Side-chain changes in a minibinder against a bacterial epimerase/dehydratase

The target is a bacterial NAD-dependent epimerase/dehydratase.

Target sequence: MQTLLITGATGYLGSHLVRTLLAAGHRVAILKRATSNFSRLDDCMPRLAVFNIEDGLDLPFKSLGHINAVIHAATCYGRNGEKASEVFAANTVFPLQLLETAAFFNADSFFNTDTILYKYLNAYSLSKHHFVEWGKSFADTGKISFVNIKLEHMYGAGDDSSKFATYVIRACLNNIDELKLTLGEQQRDFIHIDDAASAYQYLLENADKIGQGFSEFDVGSGQAVSIHDFVNTVHRLTASQTKLDFGAYPYREHELMHSEANLSGLLELGWRRRYDLETGLKQVIELERK

Starting minibinder sequence: RSRSRFSEFFFENAENMSLEDLEELINNGDYQDLMDFLDAVGAKSPESLYEFLAKRFKDLSEEEIRELYDRFLDKLYSVYDSF

The predicted pose of the binder on its target:
Amino acid sequence: MQTLLITGATGYLGSHLVRTLLAAGHRVAILKRATSNFSRLDDCMPRLAVFNIEDGLDLPFKSLGHINAVIHAATCYGRNGEKASEVFAANTVFPLQLLETAAFFNADSFFNTDTILYKYLNAYSLSKHHFVEWGKSFADTGKISFVNIKLEHMYGAGDDSSKFATYVIRACLNNIDELKLTLGEQQRDFIHIDDAASAYQYLLENADKIGQGFSEFDVGSGQAVSIHDFVNTVHRLTASQTKLDFGAYPYREHELMHSEANLSGLLELGWRRRYDLETGLKQVIELERK
Amino acid sequence: RSRSRFSEFFFENAENMSLEDLEELINNGDYQDLMDFLDAVGAKSPESLYEFLAKRFKDLSEEEIRELYDRFLDKLYSVYDSF
Repeated sequence: MQTLLITGATGYLGSHLVRTLLAAGHRVAILKRATSNFSRLDDCMPRLAVFNIEDGLDLPFKSLGHINAVIHAATCYGRNGEKASEVFAANTVFPLQLLETAAFFNADSFFNTDTILYKYLNAYSLSKHHFVEWGKSFADTGKISFVNIKLEHMYGAGDDSSKFATYVIRACLNNIDELKLTLGEQQRDFIHIDDAASAYQYLLENADKIGQGFSEFDVGSGQAVSIHDFVNTVHRLTASQTKLDFGAYPYREHELMHSEANLSGLLELGWRRRYDLETGLKQVIELERK
Repeated sequence: RSRSRFSEFFFENAENMSLEDLEELINNGDYQDLMDFLDAVGAKSPESLYEFLAKRFKDLSEEEIRELYDRFLDKLYSVYDSF
């Protein structure tokens, strides 16, 4: 049993992490903004220690005794008109403050959720890369172990429509008239949310095998598919009447054209994915119909 | 099945869209709302979107037009962002 502190727990990834780690028998605390929408975790409330950022970052560490790991999954995507400095504050400054606090209270490890997007794509990507450099610095100077997780594209039931996979699934299920897309040649690694959550569990439970210092793991399915093939698979599995208009708009500059997780580290720990894309999408589509 | 408060708005008002309307779309529209706007105004590329914005909002500076252009495209493409 480990004692875990999770940021971003009210979000899609974070709520699945909470459920997975509680089911594994761990003690789970969450650190959130007072204003966070807690609806994804309503049924878990009695099983959680809940802390608000506004009450001080040291409070969880003072209240819970030894914390084995901080799992940082909170993020600002910068999709709501935020300035670059606001994205930087959320994605670099805040987690650095948390990292400092975790190191001061001798937490064993800090698990960072990182992006696979290009550093200079946008303020989001740049700010995520900035924090990783601080994580490396803390780990290299022996202040705390830092495990960087480069997370591929998650898909699953109940995610937000701002995410590509969810948008496409719901568009197809609703038989919208037309779905306008790029050519879809990007090769992307899609990982089922339950597989992403189980990968975090394996990394947390095998922290002694990972060792101290800085470590980095890819988390994904290990099998890239084109966006074109992803969309066509969803369309087929939903039996959708939606017209698919590939090539309706060009790629953005610096678009991520290829990403595929190197799973060698996870496979050595004994982790195996549960879903391939076909079976994963079937499960998600069934749940989204309900 | 095509539905959104933005879709109806764009069909009837694209040529008369105010700056405030565009900012509302950028801040609160989803992927298809933005794509429907591009279709309604005939902007089939980033270059043609820029040209549309420059023609529609003549009182804005080139820098202000570039800012609207960048914000629109950033919002549009953000759907493809992973974690």

All structures and binding outcomes described here are computed predictions rather than measurements.

Trial 1 applies R1L/L38W/D81Q to the starting design, the first parent, and predicted binding is reduced. Binder Asp81 forms a salt bridge with target Arg252, which neutral Gln81 loses while staying against target Leu117. In the binder, Trp38 meets target Tyr249 as leucine does, and position 1 only grazes the target either way. The missing charge is a plausible cause, though it is not tested alone.

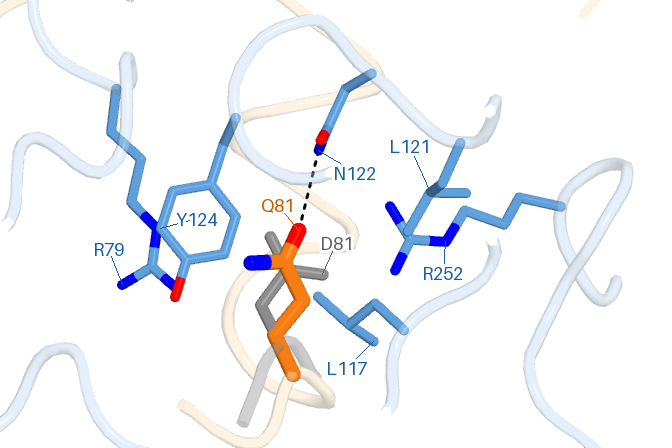
D81Q is shown near target Leu117 and Arg252, with the old side chain gray, the new one orange and the target's residues blue. Dashes in these pictures mark polar contacts in a single prediction; the text follows the consensus of the predictions, so the two can differ.

Trial 2, Q32M/P46I, underperforms the parent in silico. Binder Met32 still rests on target Tyr167, but the backbone hydrogen bond that Gln32 makes to that residue is gone. Binder Ile46 keeps the proline's contacts with target Tyr249 and Pro250, while binder Leu76 loses contact with that tyrosine. These losses suggest a shift in how the helices sit, and neither change is kept.

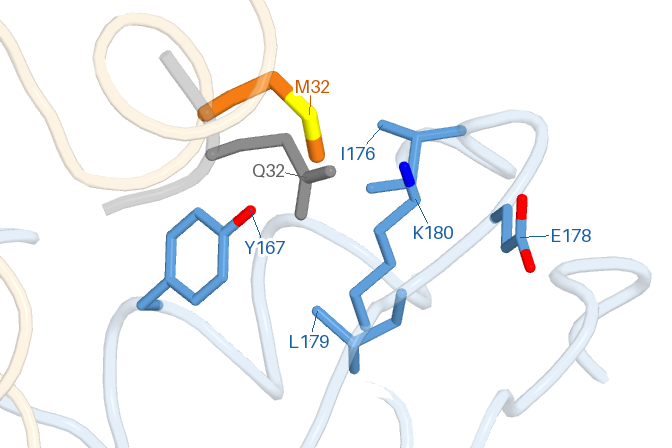
Q32M is shown with target Tyr167, Ile176 and Lys180.

With K44F/L76G in trial 3, predicted binding is greatly reduced. The parent's Leu76 lies against target Tyr249, whereas its Lys44 only brushes that region. The variant cannot be placed reliably on the target, so its contacts are unknown. Glycine removes a hydrophobic side chain and tends to destabilize helices, which may matter more than the peripheral change.

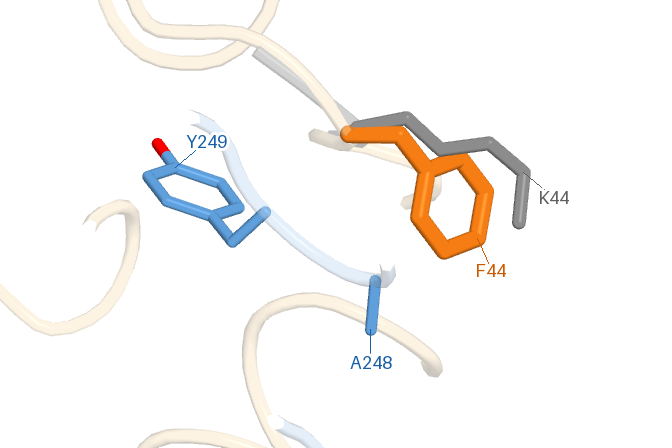
K44F is shown near target Ala248 and Tyr249, with the variant laid onto the parent's pose.

Trial 4 introduces A43V/L49K and underperforms by a wide margin in silico. Binder Ala43 and Leu49 make only glancing contact with target Tyr249, and no dependable bound structure emerges for the variant. The contacts do not explain so large a loss, although added bulk or charge might disturb the binder's own packing.

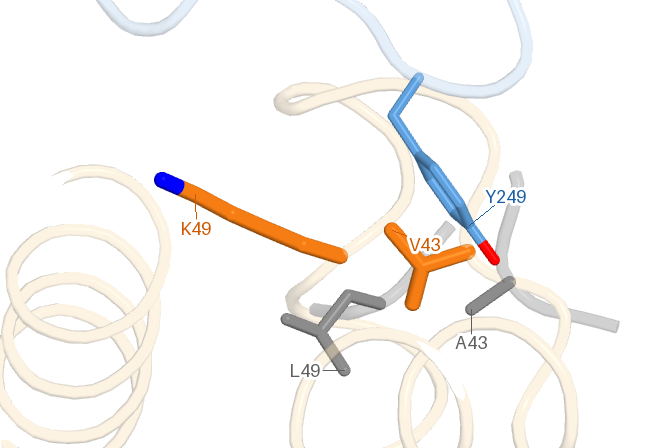
A43V and L49K are shown beside target Tyr249.

In trial 5, L49Q/S82A sharply reduces predicted binding. Yet binder Gln49 gains a hydrogen bond to the backbone of target Ala248, and binder Ala82 touches target Ile116 as well as the serine's partner, His153. Further contacts appear elsewhere, including a hydrogen bond from binder Tyr31 to target Tyr249. These gains leave the outcome unexplained and show that extra contacts need not make a better design.

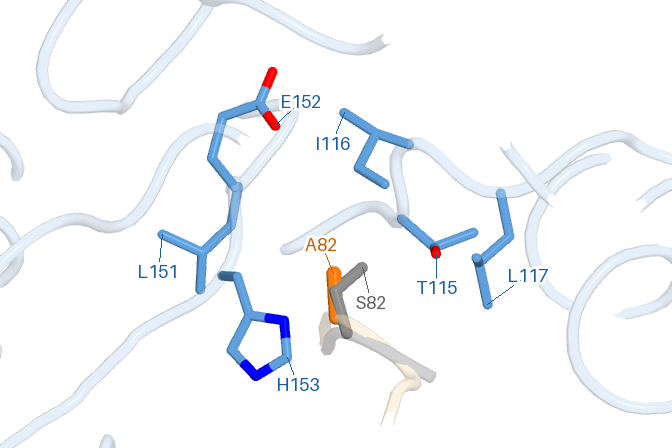
S82A is shown among target Thr115, Ile116 and His153.

Trial 6 combines Y31S/Q32N/Y77M, and the variant heavily underperforms in silico. In the parent, Tyr31 and Gln32 both lean on target Tyr167, and Tyr31 hydrogen-bonds to the backbone of target Lys180. Binder Tyr77 fits against target Tyr249, Tyr251 and Arg252 and bonds to the backbone of target Pro250. The variant's placement is uncertain. Losing the tyrosines is the likelier cause, since neither serine nor methionine offers a broad ring tipped with a hydroxyl.

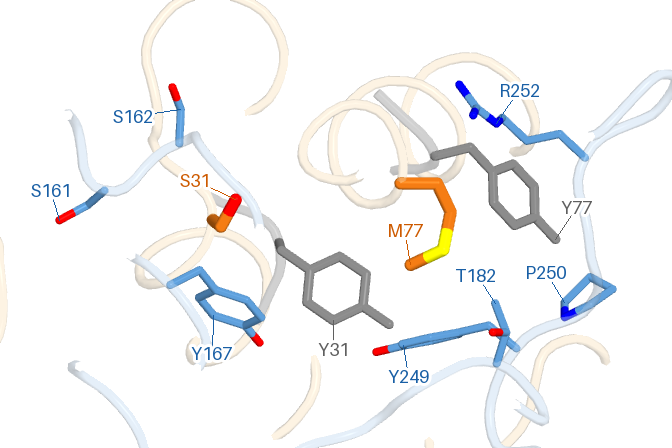
Y77M and Y31S are shown with target Tyr167, Tyr249, Pro250 and Arg252.

For L38V/Y77M/S82V, trial 7, predicted binding is greatly reduced. The parent's Leu38 and Tyr77 both press on target Tyr249, and its Ser82 lies against target His153. No convincing arrangement is found for the variant. The recurrence of Y77M adds to the suspicion that this binder tyrosine matters, but other changes accompany it both times.

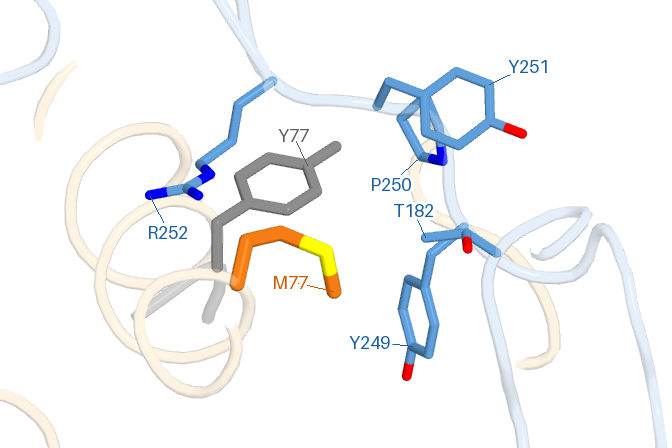
Y77M is shown against target Tyr249, Pro250, Tyr251 and Arg252.

Trial 8 tests L76N/S82G, which falls far below the parent in silico. The changes remove the binder side chains that meet target Tyr249 and His153, respectively, and the modelled complex is too uncertain to interpret. Together with trial 3, this suggests that binder position 76 prefers a hydrophobic, helix-forming residue, although glycine may also loosen the binder's tail.

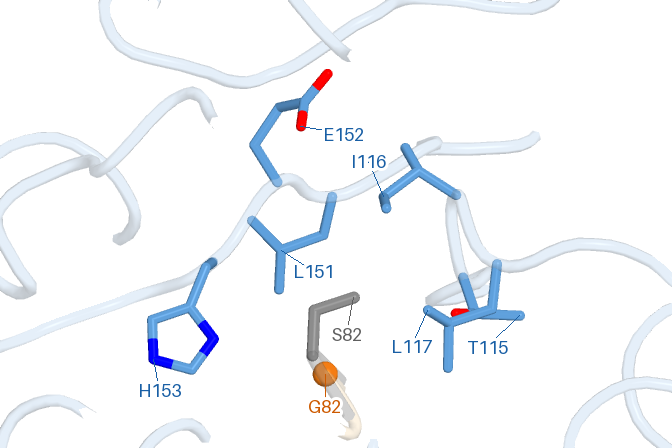
S82G is shown near target Ile116, Glu152 and His153.

Trial 9 makes Q32H/D39L/F83P, and predicted binding is reduced. Binder His32, like methionine earlier, touches target Tyr167 without the backbone hydrogen bond. Binder Leu39 gives up the aspartate's contact with target Lys180. At the binder's tip, Pro83 keeps a backbone bond to target Thr115 and meets target Leu151 and Met154, but loses the phenylalanine's other packing and its backbone bond to target Tyr124. Any of these losses could contribute, and the starting design remains the parent.

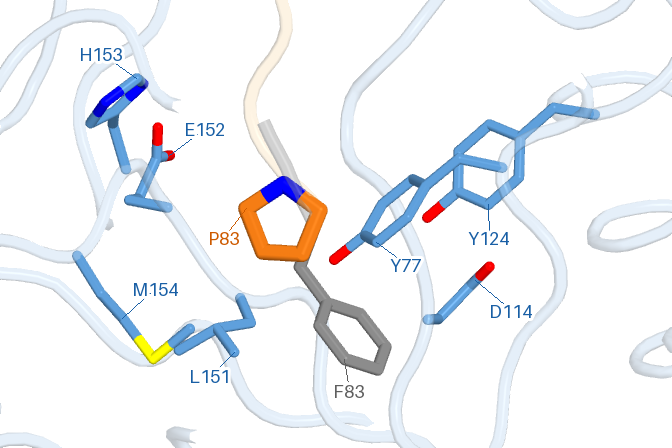
F83P is shown with target Tyr124, Leu151 and Met154.

Trial 10, Q32N/V79I, outperforms the parent in silico. Binder Asn32 no longer packs against target Tyr167 but preserves the backbone hydrogen bond that the methionine and histidine variants lose. Binder Ile79, a carbon larger than valine, now reaches that tyrosine and stays on target Phe164, giving up a backbone bond to it and contact with target Lys163. Binder Tyr80 gains a hydrogen bond to the backbone of target Thr182, while binder Phe83 leaves target Thr113 and Leu151. Better hydrophobic cover of the two aromatic rings may outweigh the losses, though neither change can be credited alone. Both are carried into the new parent.

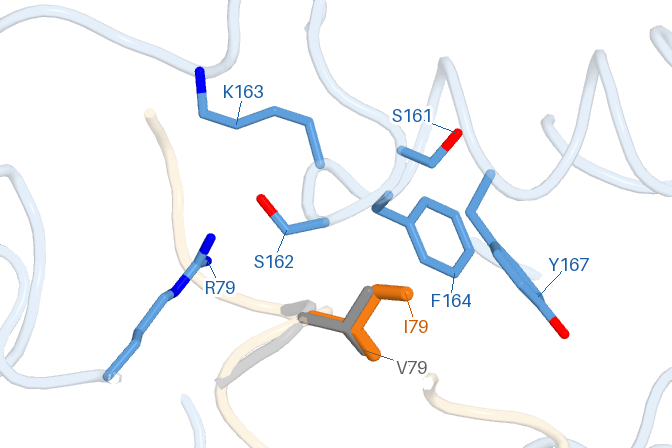
V79I is shown beside target Lys163, Phe164 and Tyr167.

Trial 11 brings Y31L/S45F/S82F, and predicted binding drops steeply. The parent's Ser45 makes a backbone hydrogen bond to target Tyr249, and its Ser82 sits against target Ile116 and His153. With no trustworthy pose for the variant, the causes can only be inferred. Phenylalanines may crowd these sites, and binder Leu31 has no hydroxyl to offer the backbone of target Lys180.

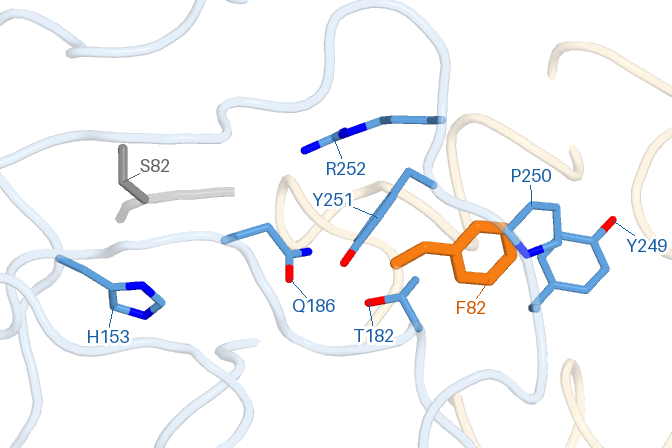
S82F is shown with target His153, Gln186 and Arg252, with the variant laid onto the parent's pose.

The D36G/Y80Q variant of trial 12 strongly underperforms in silico. In the parent, Asp36 forms a salt bridge with target Lys180, and Tyr80 lies against target Phe164 and Thr182. Where the variant sits is unresolved. Glycine cannot pair with a charge and glutamine lacks an aromatic face, so either change could account for the result.

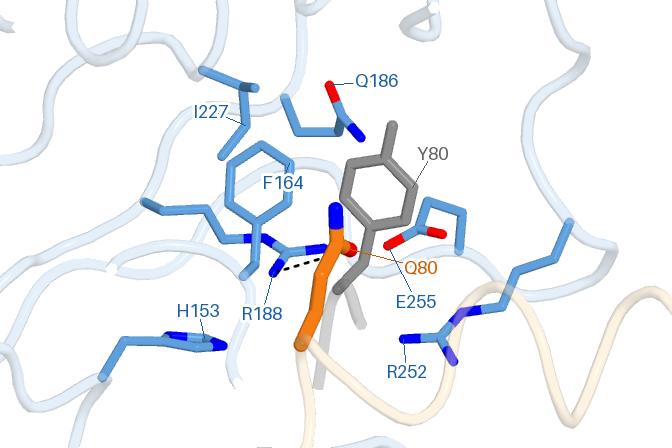
Y80Q is shown among target Phe164, Gln186 and Arg188.

In trial 13, R1M/Y31K leaves predicted binding much reduced. The parent's Arg1 now pairs with target Asp177, a salt bridge that methionine cannot make. Binder Lys31 replaces the ring that rests on target Tyr167 and would bring positive charge near target Lys180. The variant has no reliable placement, as in the other trials that replace binder Tyr31, which points to that residue without isolating it.

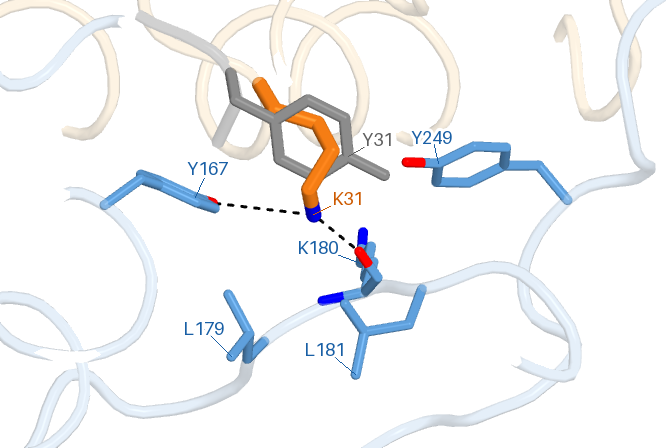
Y31K is shown near target Tyr167, Lys180 and Leu181.

Trial 14 introduces D39Y/S78Y/Y80Q and underperforms severely in silico. The parent's Asp39 forms a salt bridge with target Lys180, and its Ser78 engages target Arg79 through packing and a backbone hydrogen bond. The new contacts cannot be read with confidence. As in trial 12, an acidic partner for that lysine disappears together with the ring of binder Tyr80, so their effects cannot be separated, and bulk at binder position 78 may add a cost. The parent stays as it is.

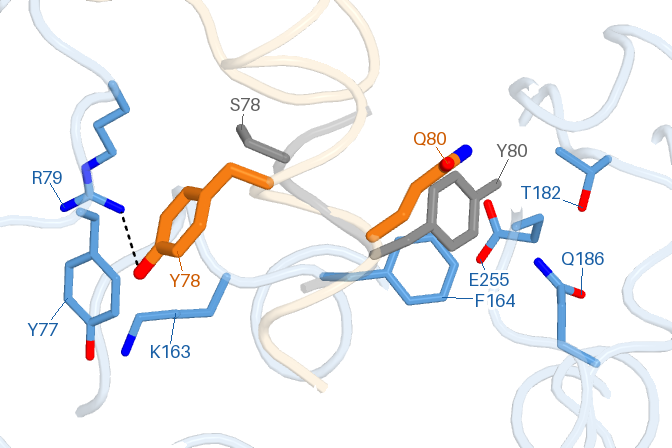
Y80Q and S78Y are shown with target Arg79, Phe164 and Thr182.

With S45T/S82D/F83Q in trial 15, predicted binding is improved. Binder Thr45 preserves the backbone bond to target Tyr249. Binder Asp82 leaves target His153 to lie along target Thr115, Ile116 and Leu117, hydrogen-bonding to the threonine and to the isoleucine's backbone. The parent's Phe83 rests on the target's Tyr77 and Arg79. Its replacement, Gln83, keeps the tyrosine contact, reaches target Leu151, and bonds to the backbone of target Asp114 and, through its own backbone, to target Arg79. The tail appears to benefit from satisfying polar groups along this stretch, though no change is isolated. All three are kept.

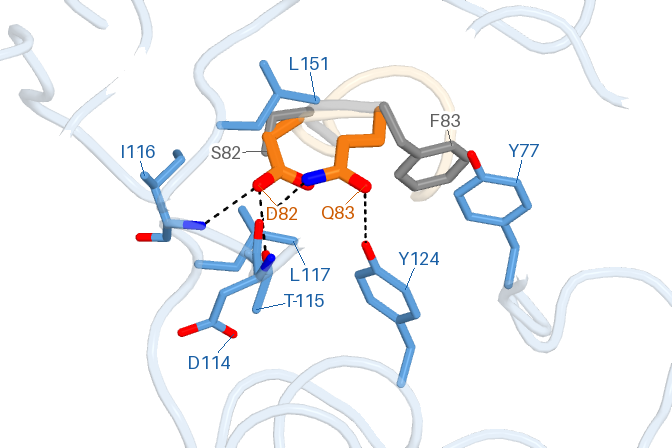
F83Q and S82D are shown with target Tyr77, Asp114, Thr115, Ile116 and Leu151.

The best design overall is that of trial 15, carrying Q32N/S45T/V79I/S82D/F83Q. It far outperforms the starting design in silico, and its interface is predicted with confidence.

Final sequence: RSRSRFSEFFFENAENMSLEDLEELINNGDYNDLMDFLDAVGAKTPESLYEFLAKRFKDLSEEEIRELYDRFLDKLYSIYDDQ

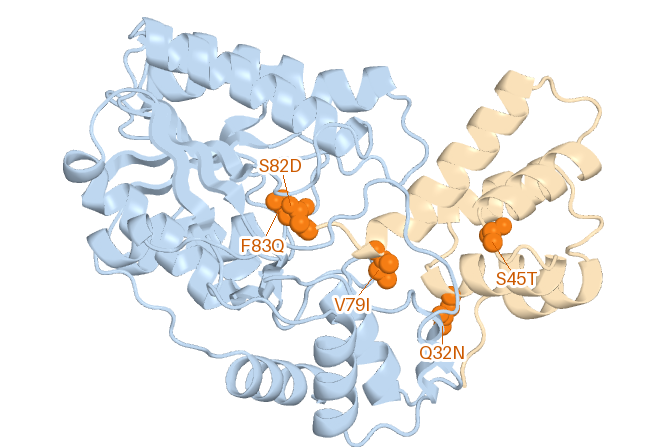
The whole final complex is shown with the target pale blue, the binder pale orange and the side chains that differ from the start as orange spheres.

Because every trial combines changes, the preferences of single positions remain inferences. The predictions favor a binder that covers the target's aromatic residues. Tyrosines at binder positions 31, 77 and 80 meet target Tyr167, Tyr249 and Phe164, respectively, and each also hydrogen-bonds to the target's backbone. Hydrophobic binder residues Met35, Leu38, Pro46 and Leu76 gather around target Tyr249, while binder Ile79 spans target Phe164 and Tyr167.

Around this packing, the predictions favor acidic residues at binder positions 36 and 39 for target Lys180, and at 81 for target Arg79 and Arg252. They also favor binder residues that preserve the backbone hydrogen bonds at 32 and 45, such as asparagine and threonine, and a polar tail with Asp82 and Gln83 bonding to target Asp114 through Ile116. They disfavor designs that replace the three tyrosines, remove those acidic partners, put glycine or asparagine at binder position 76, or exchange binder Leu49 for a polar residue, however slight its contact with the target.